The target is a DUF4864 domain-containing protein from Halobacteriales.

Target sequence, possibly one domain of the protein: MPEDPDEHGRSESDDTHSLPEPSPTHGAEDVVRIQVEALRHNDHPRDDAGIETAWRFASPANRANTGPFDAFRRMVRSEPYAAMVDHREATLGPVEVRDRRATAEVALTGPEGRSRTYRFRLSRDHRGDLDGCWLTDAVMTA

Starting nanobody (VHH), numbered sequentially along the chain: QVQLVETGGGLVQPGGSLRLSCTASGFTFSRHSMTWYRQAPGKQRELVAVISVIDGKTNYTDSVRGRFTISRDNTKNMVYLQMNSLKPEDTAVYYCNVLGYNSWGQGTQVTVSS

A model of the two together, with the target as the first chain:
Amino acid sequence: MPEDPDEHGRSESDDTHSLPEPSPTHGAEDVVRIQVEALRHNDHPRDDAGIETAWRFASPANRANTGPFDAFRRMVRSEPYAAMVDHREATLGPVEVRDRRATAEVALTGPEGRSRTYRFRLSRDHRGDLDGCWLTDAVMTA
Amino acid sequence: QVQLVETGGGLVQPGGSLRLSCTASGFTFSRHSMTWYRQAPGKQRELVAVISVIDGKTNYTDSVRGRFTISRDNTKNMVYLQMNSLKPEDTAVYYCNVLGYNSWGQGTQVTVSS
């Protein structure tokens, strides 16, 4: 079985679904789609599972800037990122991959109907168990 | 626990067709994009096709575009891969999966022999 997430309450709330995890078999586009899908149904299978998925795909550099997880969670639930949580619909726009770097645009409609476009910046030059995995370095408004 | 069962593989001549099926359980199927991957002997597993829930689009690796079609039936929790105009280089074990998950079924063997 995939590992439990390293956060309080995860093992005690024990659900039957594991969350997505980084893998070298994912392309950069796949990593963006994984996170957007998870955030659309943020509280399935458990509260903030979508945000936790986004955290699992956050690069070490991203985590150094936005962590620990509780801080990351508050950031995602705040402007300008809040529209991603429980969004109504999304469209993946241009994805550009150059060597070990990628960018992708996501246009989405937030839960209250506001439209936002985000630019994901990704890389795959990480170490150890993350070797070969695309991970998110930053998400910015576009 | 995510469970994925692939069926429909077999031995086929070049130019032939096969339809692979995948039965999925242990998660809310309709909320997740689904994929097909394949792994030929001695090679890394590679993405073949995606059917996305975000925007409804399908996408394919270049070597199968126009020959393979991914589809799904949310009422049966099934994913399909229709493979037409099969070539010897399509010989591989085929796996379905939930996009982003690293837990695999047994796969189904497709062999295209001249």

All structures, and every gain or loss described here, come from computation rather than measurement.

The first variant, L99Y, replaces a CDR3 leucine that packs against the target's Asp30, Arg33 and Ile34. It ranks far worse than the starting design. No reliable bound arrangement emerges, which suggests that the space against this helix fits a leucine but not a larger, rigid ring.

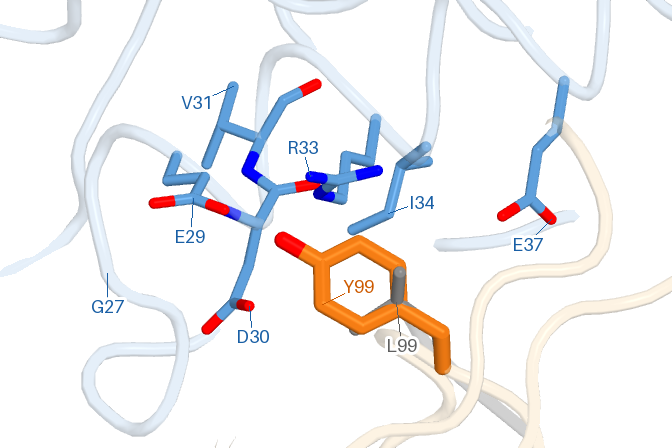
L99Y is overlaid on the starting pose near Asp30, Arg33 and Ile34, with the old side chain gray, the new one orange and target residues blue. Only one of the repeated predictions is pictured each time, with dashes for its possible hydrogen bonds; the text counts only contacts that most of the models share.

G26Y and G100H come together. The binder's Gly26, in CDR1, only grazes the target's Thr16 and His17, while Gly100, in CDR3, forms a backbone-to-backbone hydrogen bond with Glu21. Predicted binding is much weaker, and the nanobody cannot be placed with confidence. A side chain at 100 might crowd that close backbone approach, but either edit could be responsible.

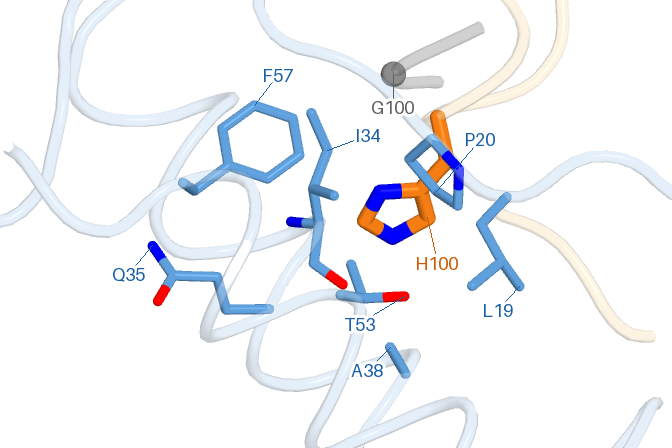
G100H is overlaid on the starting pose near the target's Leu19, Pro20 and Ile34.

N59K changes a CDR2 asparagine that makes only marginal contact with the target's Glu29. The variant ranks far better and becomes the parent sequence, the design on which further edits are made and against which they are judged. Lys59 forms a salt bridge with Asp30. Its length and positive charge probably suit this acidic patch, outweighing the loss of a hydrogen bond from the binder's framework Tyr37 to the backbone of Thr25.

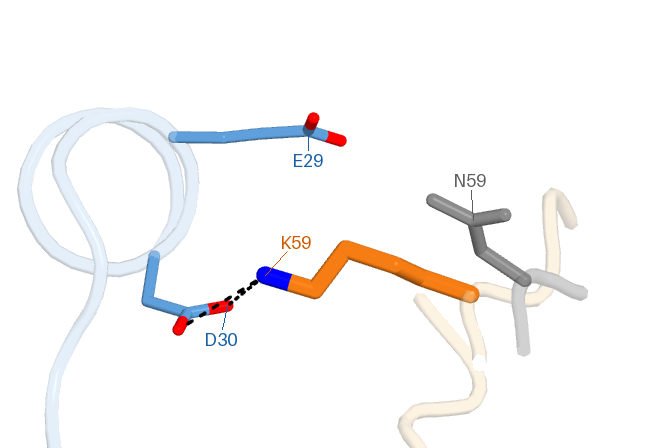
N59K is shown with the target's Glu29 and Asp30.

S33L and G100R alter two hydrogen-bonding positions: Ser33 in CDR1 bonds twice to the target's Glu37, once through the backbone, and Gly100 pairs with Glu21. This variant ranks far below the parent sequence and yields no dependable pose. Leucine lacks a hydroxyl to offer the carboxylate, and arginine may not fit in place of glycine, though the two effects cannot be separated.

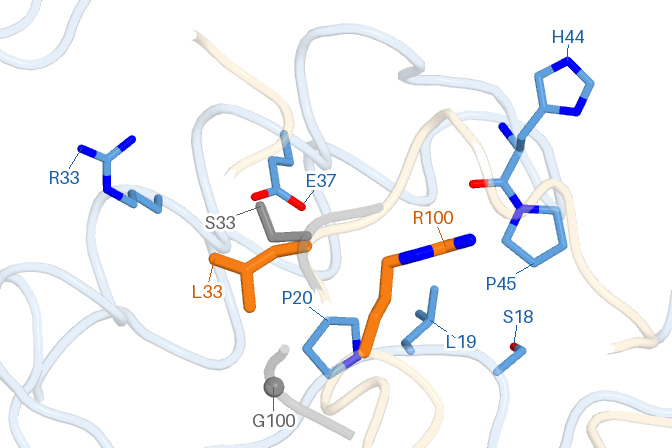
S33L and G100R are overlaid on the parent pose, with target residues including Pro20, Arg33 and Glu37.

R31N is combined with I54L. Arg31, in CDR1, lies against the target's His41 and His44 and hydrogen-bonds to the latter; Ile54, in CDR2, rests on Arg33, Val36, Glu37 and Ala90. Predicted binding is stronger, and both edits enter the parent sequence. Asn31 touches only His41, Leu54 keeps the isoleucine's partners except Ala90, and the binder's Tyr101 loses contact with Leu19. These losses do not explain the gain, which cannot be assigned to either edit.

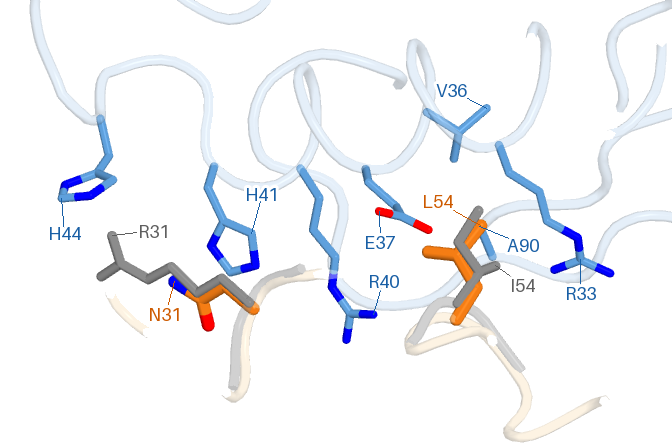
R31N and I54L are shown with the target's Arg33, Val36, Glu37, His41, His44 and Ala90.

D55T replaces the CDR2 aspartate that forms a salt bridge with the target's Arg33. The result ranks far worse, with no trustworthy model of the complex. Threonine is polar but neutral, so the missing charge pair is a likely cause.

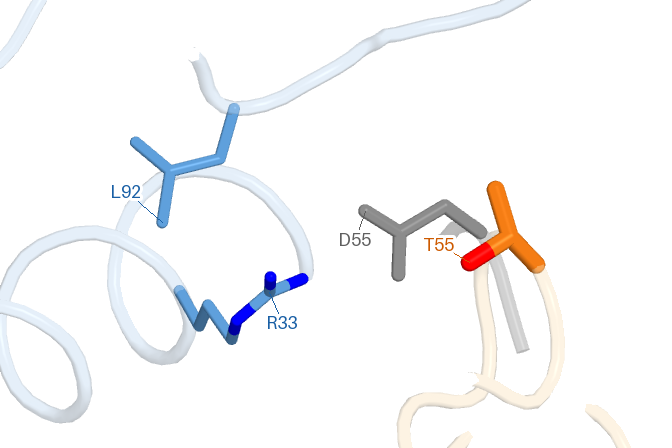
D55T is overlaid on the parent pose beside the target's Arg33 and Leu92.

D55Y exchanges the same partner of Arg33 for an aromatic residue. Predicted binding is far weaker than for the parent sequence, and the binder's position is again uncertain. A ring can stack against arginine, but here it apparently cannot substitute for the carboxylate.

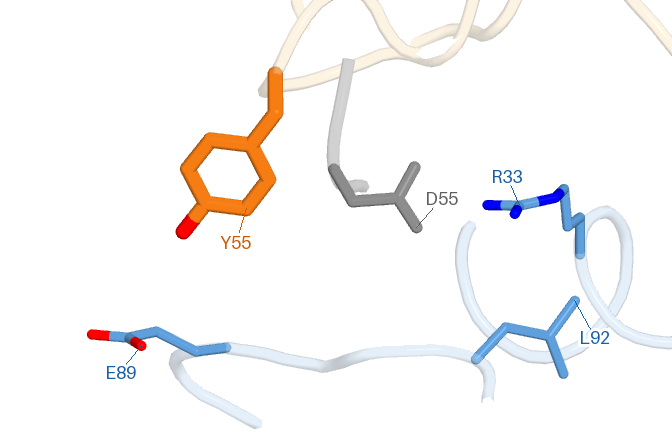
D55Y is overlaid on the parent pose near the target's Arg33, Glu89 and Leu92.

G100T and Y101P change neighbors in CDR3. Gly100 holds the backbone bond to the target's Glu21, while Tyr101 hydrogen-bonds to the backbone of Ser18 and packs against Ser18 and Pro20. The pair ranks much worse and gives no convincing complex. Threonine adds a branch close to the backbone, and proline removes the ring and hydroxyl while restricting the loop; either could disturb the fit.

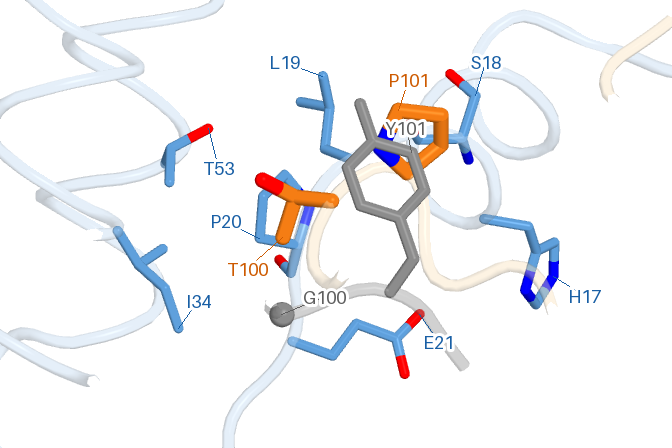
G100T and Y101P are overlaid on the parent pose along the target's His17 to Glu21.

S52Y enlarges a CDR2 serine that touches and hydrogen-bonds to the target's Arg33. The variant ranks better, and the edit is carried forward. Tyr52 still packs against Arg33 but now hydrogen-bonds to Asp30. The binder's Lys57 also gains a salt bridge with Glu29, while Leu54 loses contact with Arg33. Tyrosine seems long enough to lie along the arginine and reach the acid, and the added charge pair may contribute.

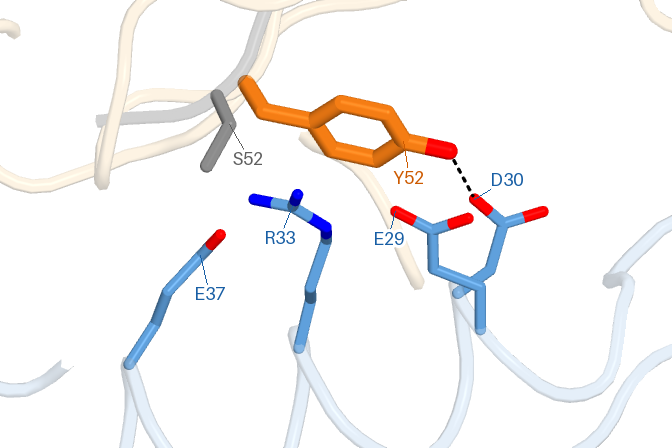
S52Y is shown with the target's Glu29, Asp30, Arg33 and Glu37.

Y52H puts a smaller ring in place of the tyrosine that spans the target's Asp30 and Arg33. Predicted binding becomes much weaker. His52 retains the packing on Arg33 but makes no hydrogen bond to Asp30, suggesting that tyrosine's reach and hydroxyl matter beyond simply having a ring.

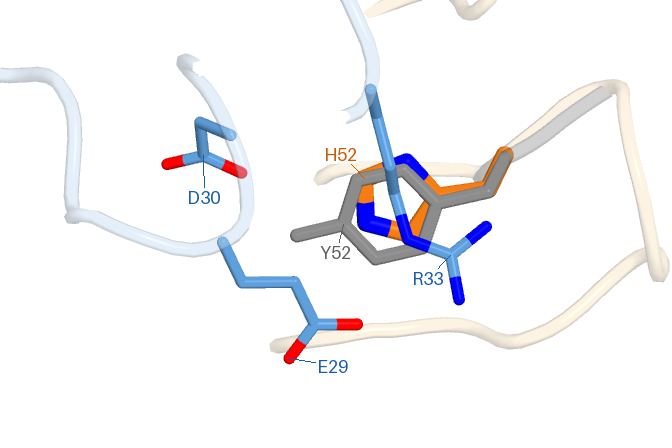
Y52H is shown with the target's Glu29, Asp30 and Arg33.

Y52H is then paired with G100A, changing both the contact with Asp30 and Arg33 and the glycine bonded to the target's Glu21. Against the parent sequence, this ranks far worse. The pose shifts: His52 packs only on Arg33, and Ala100 loses the backbone bond, merely brushing Ser18, Leu19, Pro20 and Ile34. The binder's Tyr101 picks up Pro45, but Lys57 loses its bridge to Glu29 and Leu99 leaves Asp30. The added methyl may displace the loop, although Y52H alone already causes a large drop.

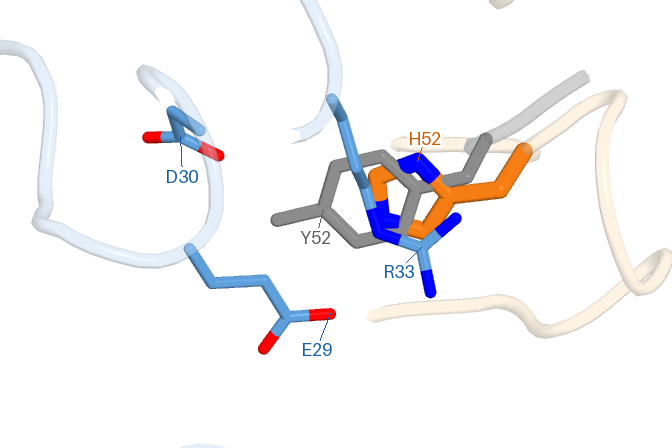
Y52H, from the variant that also carries G100A, is shown with the target's Glu29, Asp30 and Arg33.

N31T and L99N replace the asparagine resting on the target's His41 and the leucine now packed against Asp30 and Ile34. The variant falls far behind the parent sequence in the ranking. Thr31 keeps His41, whereas Asn99 touches only Ile34. Poorer nonpolar packing at 99 is a plausible cause, though the edit at 31 may share the responsibility.

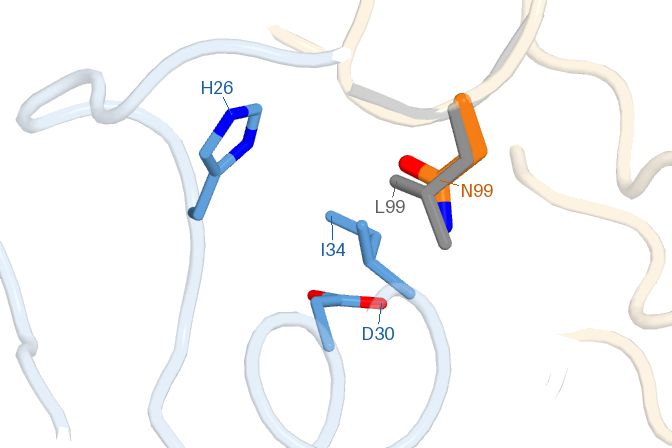
L99N is shown with the target's His26, Asp30 and Ile34.

D55A trims the aspartate paired with the target's Arg33 to a methyl group. Predicted binding is weaker. Ala55 has no persistent contact with the target, consistent with the salt bridge being what this position contributes.

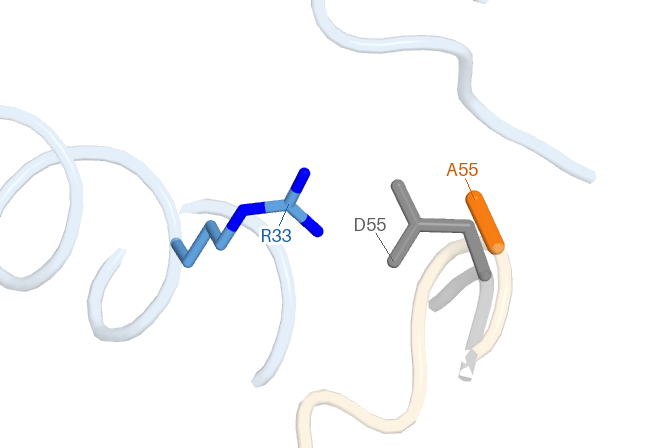
D55A is shown with the target's Arg33.

Y52Q and L99S change two residues that touch the target's Asp30, the tyrosine also lying on Arg33 and the leucine on Ile34. The combination ranks far worse, and no binding mode is well defined. Losing both large packing surfaces probably leaves the helix poorly covered, but their individual shares are unknown.

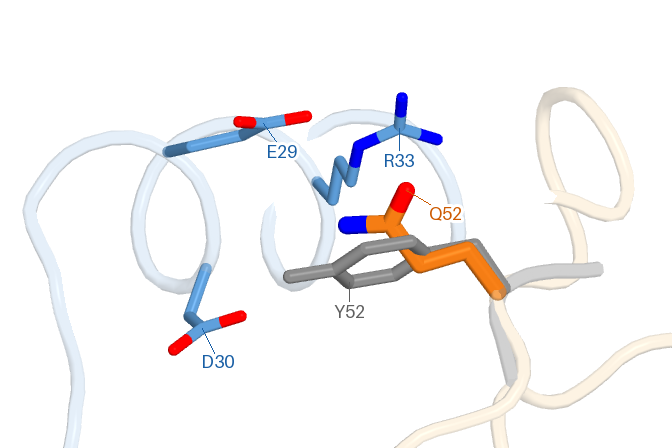
Y52Q is overlaid on the parent pose beside the target's Glu29, Asp30 and Arg33.

D55S offers the target's Arg33 a small hydroxyl in place of its salt-bridge partner. Predicted binding is much weaker. Ser55 scarcely reaches Arg33, and new packing of the binder's Tyr52 on Asp30 and Leu54 on Arg40 does not compensate. All four replacements at 55 remove the negative charge, the likely common cause; the contacts do not explain why alanine costs less than the others.

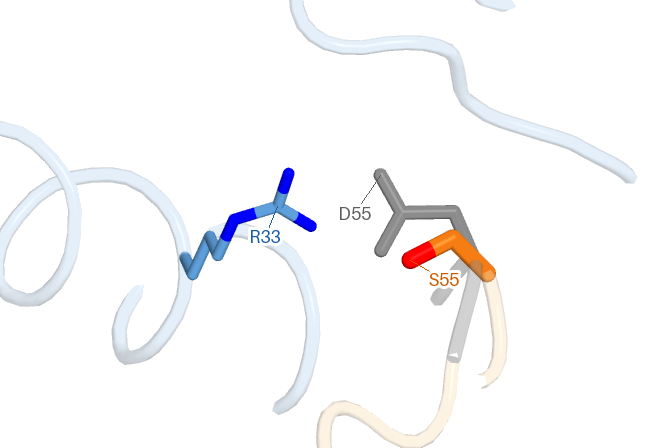
D55S is shown with the target's Arg33.

The best design carries R31N, S52Y, I54L and N59K. It ranks far better than the start, and its interface is predicted with confidence.

Final sequence: QVQLVETGGGLVQPGGSLRLSCTASGFTFSNHSMTWYRQAPGKQRELVAVIYVLDGKTKYTDSVRGRFTISRDNTKNMVYLQMNSLKPEDTAVYYCNVLGYNSWGQGTQVTVSS

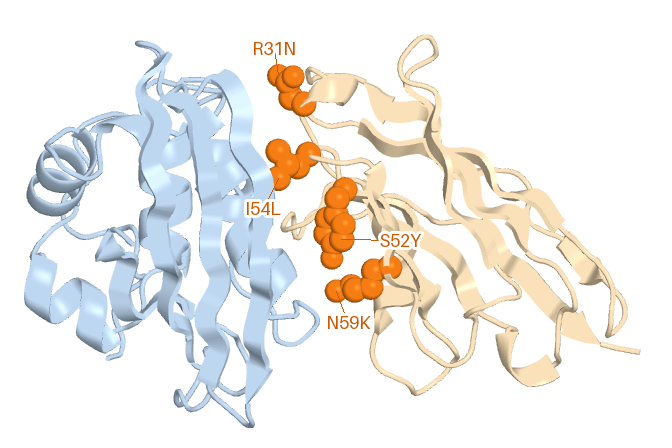
The final complex shows the target in pale blue and the binder in pale orange, with side chains that differ from the start as orange spheres.

The predictions favor a binder that matches the charges along the target's helix from Glu29 to Glu37. In CDR2, this means lysine at 59 for Asp30, aspartate at 55 for Arg33, and tyrosine at 52 to reach both. Lys57 pairs with Glu29, though it also sits near the like charge of Arg33 and is never varied. Ser33 and Val53 meet Glu37, while Asn31 and Leu54, favored only as a pair, rest on His41 and Ala90 in the final model.

In CDR3, the predictions favor a medium-sized nonpolar leucine at 99 against Asp30 and Ile34, followed by Gly100 for the backbone bond to Glu21 and Tyr101 along Ser18 to Pro20. The clearest things to avoid are a neutral residue at 55, histidine in place of Tyr52 and tyrosine at 99. Small polar residues at 99, any side chain at 100, leucine at 33 and proline at 101 also appear unfavorable, although that evidence comes only from combined edits.